The target is a toxin from Gammaproteobacteria, or possibly one domain of it.

Target sequence: MQGKFTTSARAKQEIKDIYQNTVQKHGERQAQIYTDGLKSTLQLLADMPDMGRKCDEIRKGYQRHEYERHIIFYKKRNHDIFIVRILYDAMDAKRHL

Starting nanobody, numbered sequentially along the chain: QVQLVESGGGLVQAGGSLRLSCAASGYLDDSYYMGWFRQAPGKEREGVAAMITSIGHTLYADSVKGRFTISRDKGKNTVYLQMDSLKPEDTATYYCAAIKSDGNSSRVEHWGQGTQVTVSS

All structures and binding changes here are computed predictions, not measurements.

Could you tell me whether replacing the binder's I with W at position 52 is expected to tighten or loosen binding?

Prediction: It binds far more loosely than the starting design. In CDR2, I52 rests against S40, T41 and L44 on a target helix. The candidate has no reliable modelled pose, perhaps because tryptophan is too bulky here.

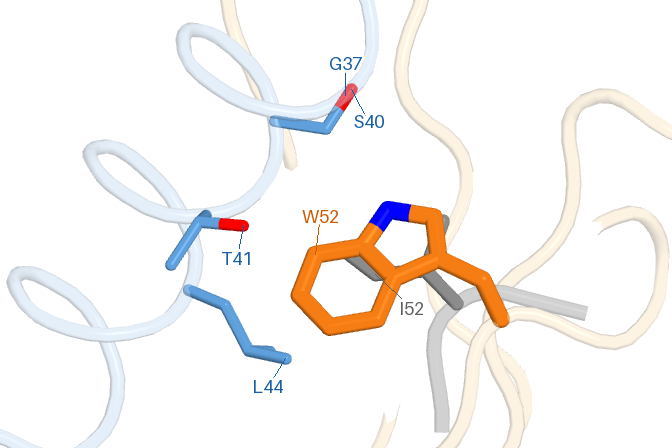
I to W at position 52 near target S40, T41 and L44, with the old side chain gray, the new one orange and target residues blue. The close-ups each come from a single predicted structure, whose polar contacts are dashed; the text follows the consensus of the predictions, so the two can differ.

Imagine a candidate that differs from the running best only by L to F at position 59. How would its predicted affinity compare?

Prediction: Lower affinity. The binder's L59, in CDR2, nestles among target L44, L45, M51 and H65. Phenylalanine yields no dependable pose, so this largely hydrophobic patch may prefer leucine's shape to a flat ring.

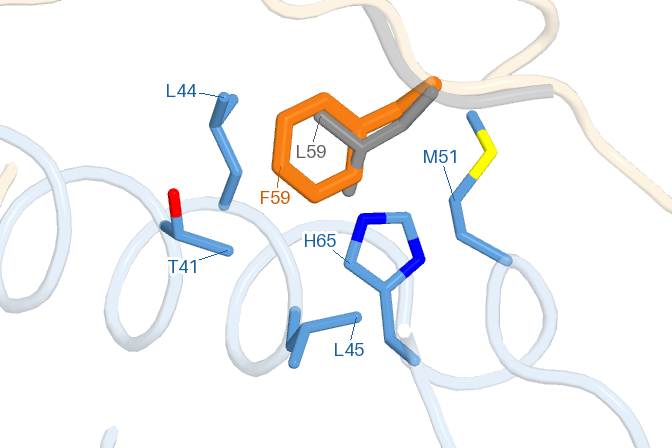
L to F at position 59, with target L44, L45, M51 and H65.

Is it true, as my colleague thinks, that Y to F at position 33, G to L at 35 and I to K at 99 together weaken predicted binding?

Prediction: No, it binds far more strongly, and this candidate becomes the running best. In CDR1, F33 gives up tyrosine's hydrogen bond to target D47 but lies against S40 and Q43 as well as L44. L35 brushes target L44 and M48, where glycine made no lasting contact. In CDR3, I99 only grazed the target's acidic D47, whereas K99 forms a salt bridge with it and a hydrogen bond to Q2. This candidate alone cannot apportion the credit.

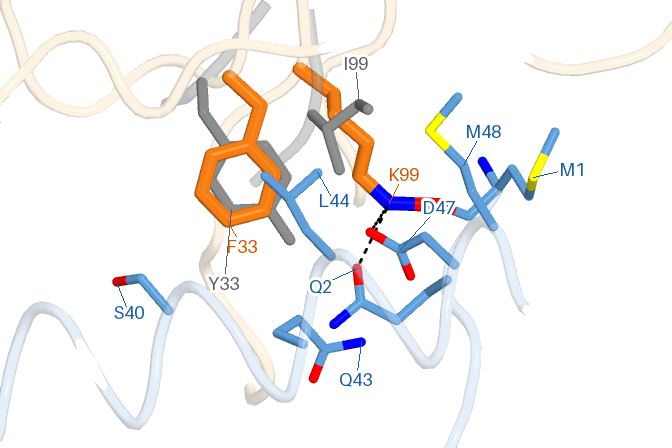
Y to F at position 33 and I to K at 99, with target Q2, S40, Q43, L44 and D47.

I'm deciding whether to order a candidate with L to H at position 35, L to D at 59 and D to E at 102. Is it expected to bind better or worse?

Prediction: Much worse, with no credible pose. Binder L35 and CDR3's D102 had only glancing contacts, so the likeliest culprit is the charge placed in L59's hydrophobic site, though it is not isolated.

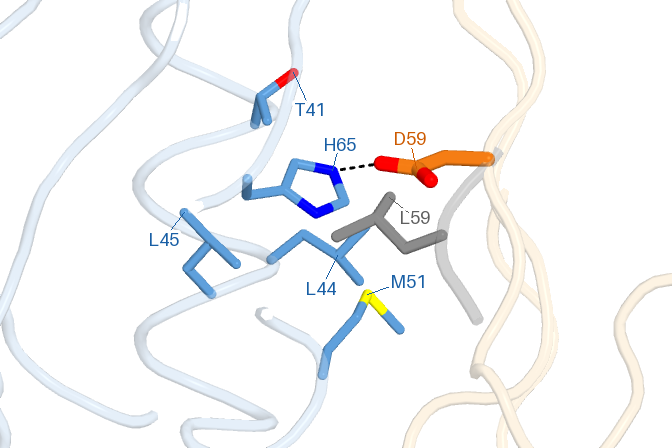
L to D at position 59, with target L44, L45, M51 and H65.

Is F to Y at position 33 a neutral change for predicted binding?

Prediction: No, it's detrimental. The restored tyrosine hydrogen-bonds to target S40 and keeps L44 but loses Q43, while binder L35 and A50 settle against target M48. The hydroxyl apparently costs more than its bond repays, suggesting that F33 contributed to the earlier gain.

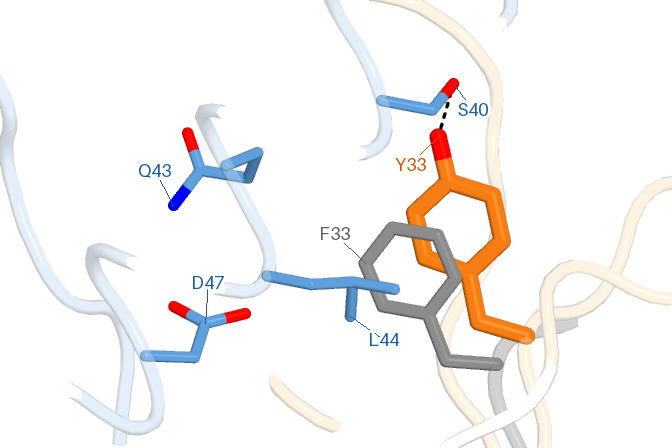
F to Y at position 33, with target S40, Q43, L44 and D47.

In which direction does I to Y at position 52 shift predicted affinity?

Prediction: Sharply downward. Isoleucine's fit against target S40, T41 and L44 gives way to no trustworthy pose. As with tryptophan, an aromatic ring is probably too large.

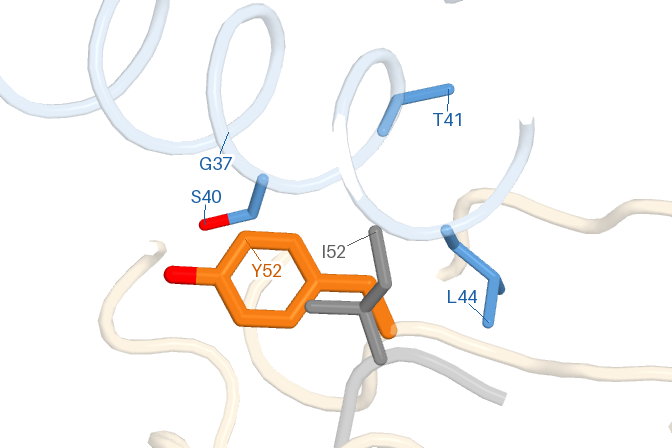
I to Y at position 52, with target S40, T41 and L44.

Would you tell me whether F to V at position 33, L to F at 59 and K to G at 99 are expected to tighten or loosen binding?

Prediction: It binds far more loosely. V33 reaches only target L44, G99 forfeits the bonds to Q2 and D47, and binder F37 leaves target M48. F59 keeps leucine's partners and adds T41, so the ring can be accommodated. Neither that nor new contacts from binder H57 and S106 appears to offset the losses.

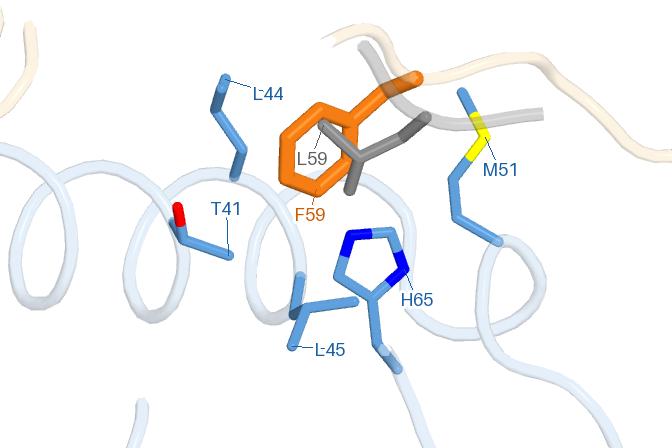
L to F at position 59, with target T41, L44, L45, M51 and H65.

Imagine the running best with F to V at position 33, I to T at 52 and K to S at 99. How would its predicted affinity compare?

Prediction: Much lower affinity. V33 and T52 each retain only target L44, and S99 trades the salt bridge and the Q2 bond for a hydrogen bond to D47. Despite new contacts elsewhere with target M48 and Q43, the smaller side chains seem to cover too little of the helix.

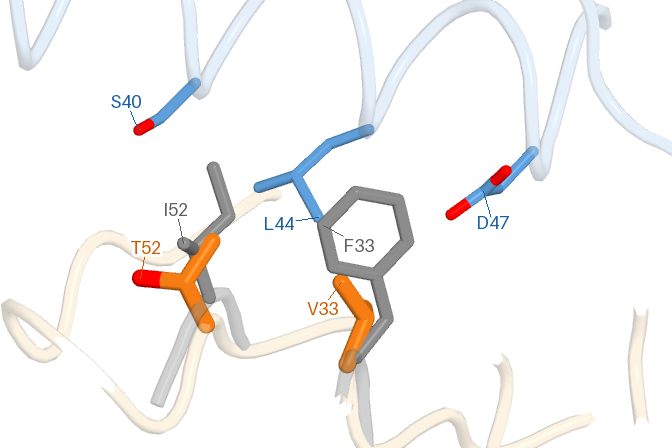
I to T at position 52 and F to V at 33, with target S40, L44 and D47 and the old binder laid onto the new pose.

Is my colleague right that L to H at position 59, K to T at 99 and R to L at 107 weaken predicted binding?

Prediction: Yes, greatly, and no reliable pose emerges. CDR3's R107 only skimmed target M1 and Q2, so the added polarity at binder position 59 and the lost charge at 99 are the more plausible causes.

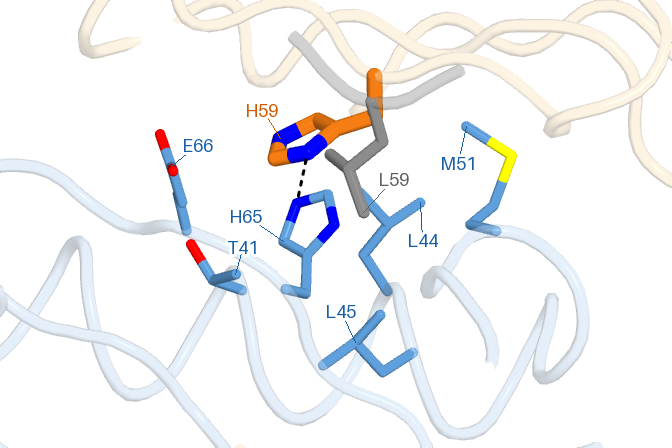
L to H at position 59, with target L44, L45, M51 and H65.

Before I order it, is a candidate with I to Q at position 52, K to T at 99 and E to M at 109 expected to bind better or worse?

Prediction: Much worse. Q52 keeps only target S40, T99 bonds to Q2 but lacks the salt bridge, and binder I55 leaves target Y67. In CDR3, M109 reaches target D47 where glutamate had no lasting contact, but it cannot pair with that charge.

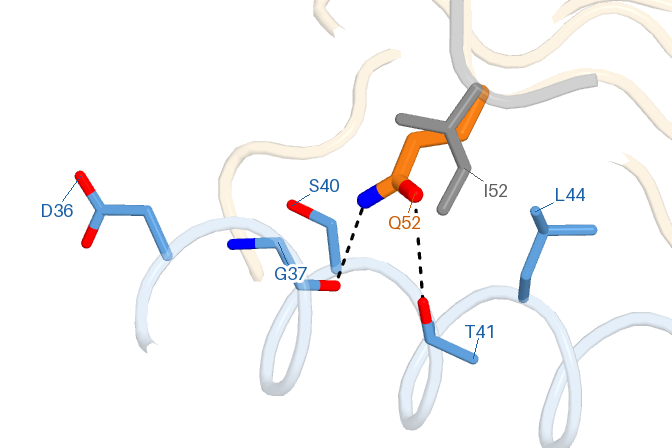
I to Q at position 52, with target S40, T41 and L44.

Is I to L at position 52 neutral for predicted binding?

Prediction: No, it's detrimental. Leucine keeps target S40 and picks up G37 but loses T41 and L44. The two side chains are the same size, so isoleucine's branching near the backbone probably matters.

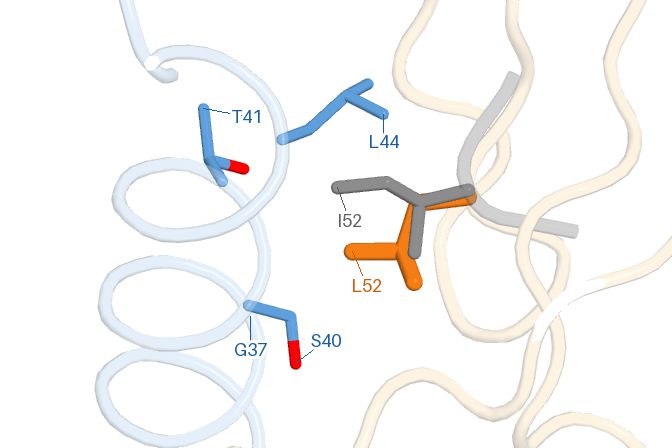
I to L at position 52, with target G37, S40, T41 and L44.

Which way does K to Q at position 99 move predicted affinity?

Prediction: Downward. Glutamine hydrogen-bonds to target D47, and binder S106 gains contact with target Q43, but the salt bridge and the Q2 bond disappear. This single replacement suggests that lysine's charge and reach are valuable.

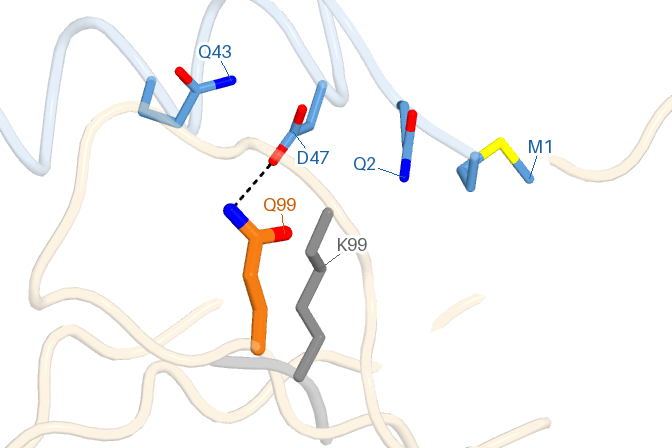
K to Q at position 99, with target Q2, Q43 and D47.

Could you say whether F to G at position 33, I to V at 55 and K to I at 99 are expected to tighten or loosen binding?

Prediction: It binds far more loosely. G33 and I99 make no lasting contact, and V55 in CDR2 keeps target G37 but loses Y67. Binder R107 takes over the salt bridge to target D47 and L35 meets L44, apparently without making up for these losses.

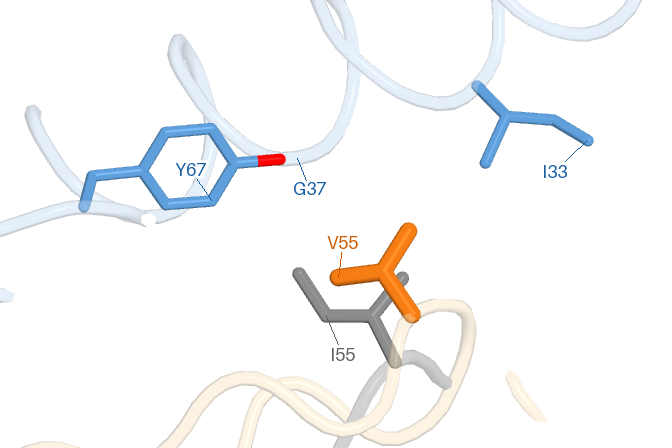
I to V at position 55, with target I33, G37 and Y67.

Imagine the running best with F to R at position 33, A to V at 50 and L to S at 59. How would its predicted affinity compare?

Prediction: Much lower, with no dependable pose. All three original residues, including CDR2's A50, touch target L44. Surrounding that leucine with a charge, extra bulk and a small polar group plausibly spoils the fit.

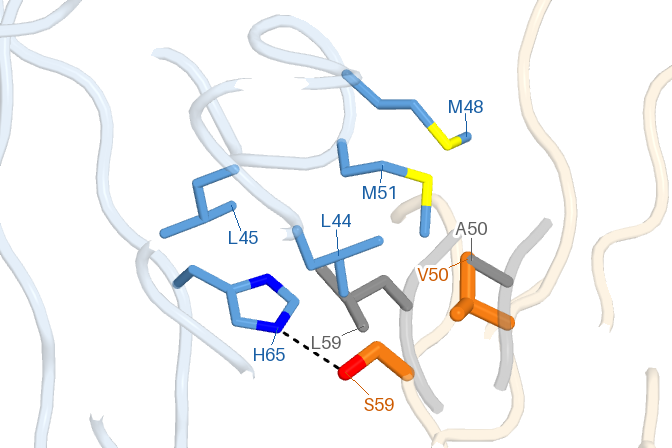
L to S at position 59 and A to V at 50, with target L44, L45, M48, M51 and H65.

My colleague thinks L to F at position 35, I to P at 52 and D to G at 102 weaken predicted binding. Is that so?

Prediction: Yes, severely, leaving no credible pose. Proline may distort CDR2 where I52 meets the target helix, and F35 may crowd target L44 and M48. Binder D102 only grazed target Q2. These effects cannot be separated.

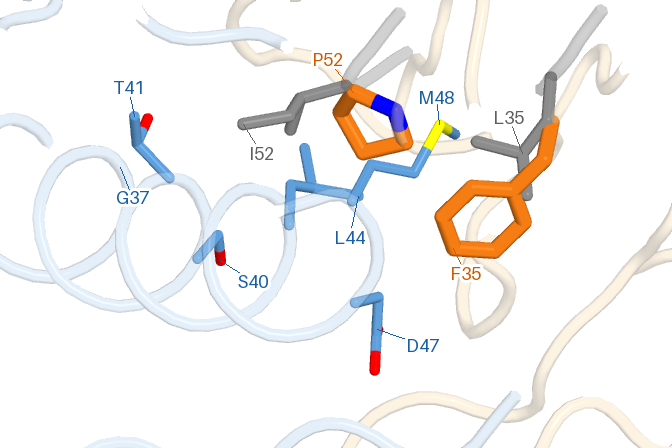
L to F at position 35 and I to P at 52, with target S40, T41, L44 and M48.

I'm considering ordering V to F at position 108. Is it expected to bind better or worse than the running best?

Prediction: Better, and it becomes the running best. Neither side chain at this CDR3 position makes lasting contact with the target, but binder L35, K99 and E109 now lie against target M1. The effect seems indirect, perhaps through the loop's shape.

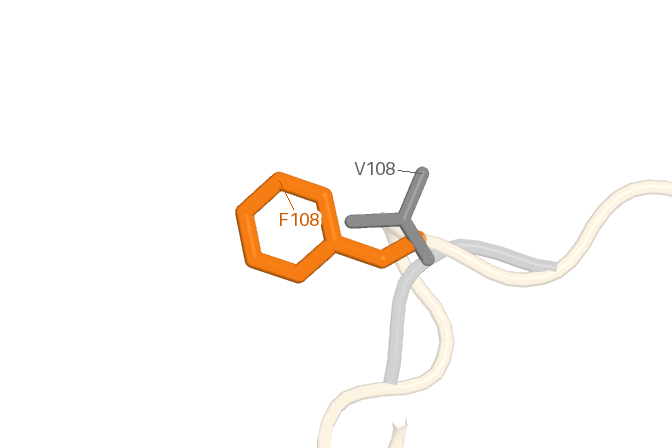
V to F at position 108, with no target residue near enough to draw.

Are T to L at position 53, S to A at 101 and S to G at 106 together neutral for predicted binding?

Prediction: No, they're detrimental. CDR2's position 53 stays clear of the target. In CDR3, A101 brushes target S40 instead of Q2 and Q43, and G106 newly grazes Q2. Binder L35, F37 and K99 all lose target M1, which may explain the drop.

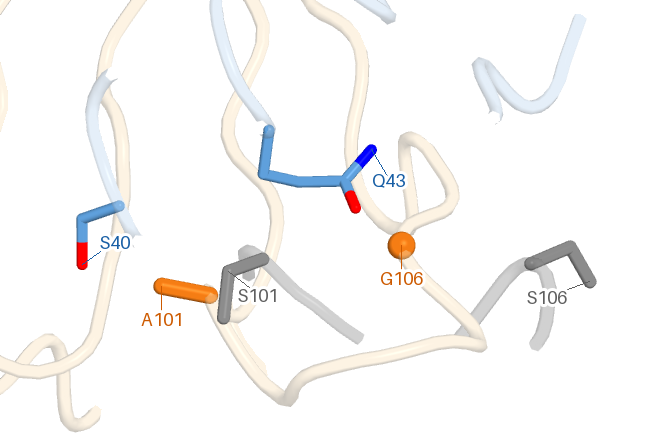
S to A at position 101 and S to G at 106, with target S40 and Q43.

In which direction does S to A at position 101 alone shift predicted affinity?

Prediction: Neither; it is about the same, and the running best stays. Serine only skimmed target Q2 and Q43, and alanine bonds to Q2 through its backbone. The hydroxyl seems dispensable, so the previous drop probably involves the other replacements.

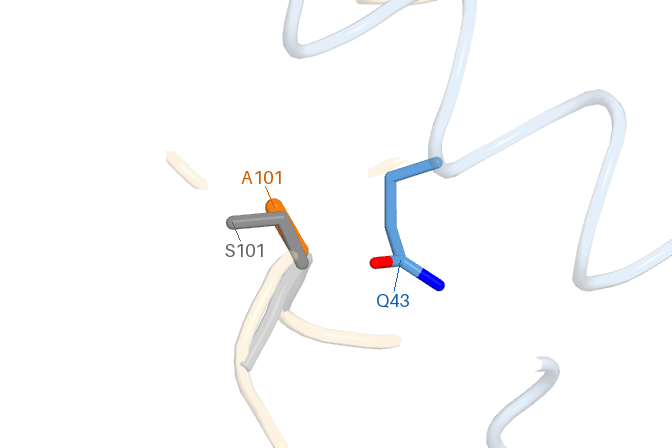
S to A at position 101, with target Q43.

Would you tell me whether N to P at position 104 is expected to tighten or loosen binding?

Prediction: It binds more loosely. CDR3's light touch on target Q2 through N104 disappears, as does binder E109's hydrogen bond to the backbone of target M1. Proline may bend the loop unfavorably.

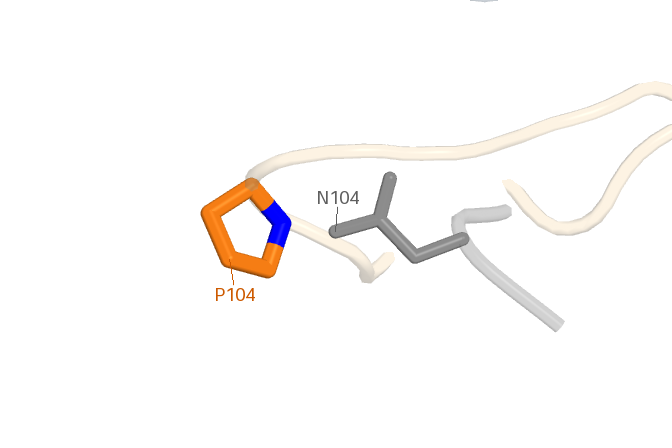
N to P at position 104, with the old binder laid onto the new pose and no target residue near enough to draw.

The best design overall carries Y to F at position 33, G to L at 35, I to K at 99 and V to F at 108. It has a confidently modelled interface and is predicted to bind far better than the start.

Final sequence: QVQLVESGGGLVQAGGSLRLSCAASGYLDDSYFMLWFRQAPGKEREGVAAMITSIGHTLYADSVKGRFTISRDKGKNTVYLQMDSLKPEDTATYYCAAKKSDGNSSRFEHWGQGTQVTVSS

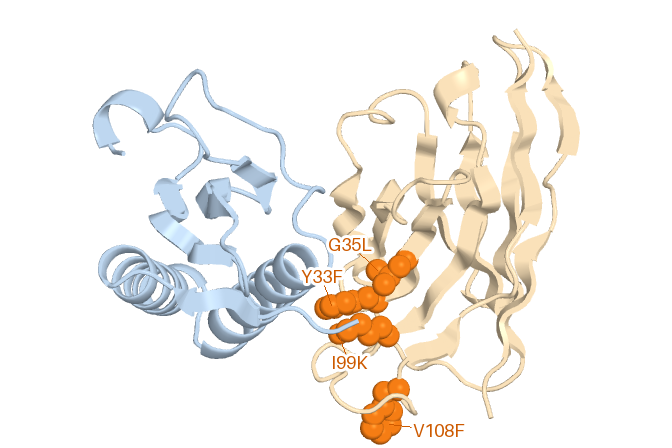
The final complex, with the target pale blue, the binder pale orange and side chains that differ from the start as orange spheres.

What does this target want from a binder?

The predictions favor closely fitted hydrophobic side chains around target L44: phenylalanine at binder position 33, isoleucine at 52 and leucine at 59, with A50 alongside. Binder I55 and H57 extend the interface to target Y67 and H65. Lysine is favored at 99, pairing with target D47 and bonding to Q2. Binder L35, F37, E109 and W111 gather around target M1, a contact F108 seems to help indirectly.

The predictions argue against aromatic rings or leucine at 52, phenylalanine at 59, tyrosine at 33, losing the charge at 99 and proline at 104. Smaller or polar side chains at 33, 52 and 59 also fare poorly, though they appear only in combinations.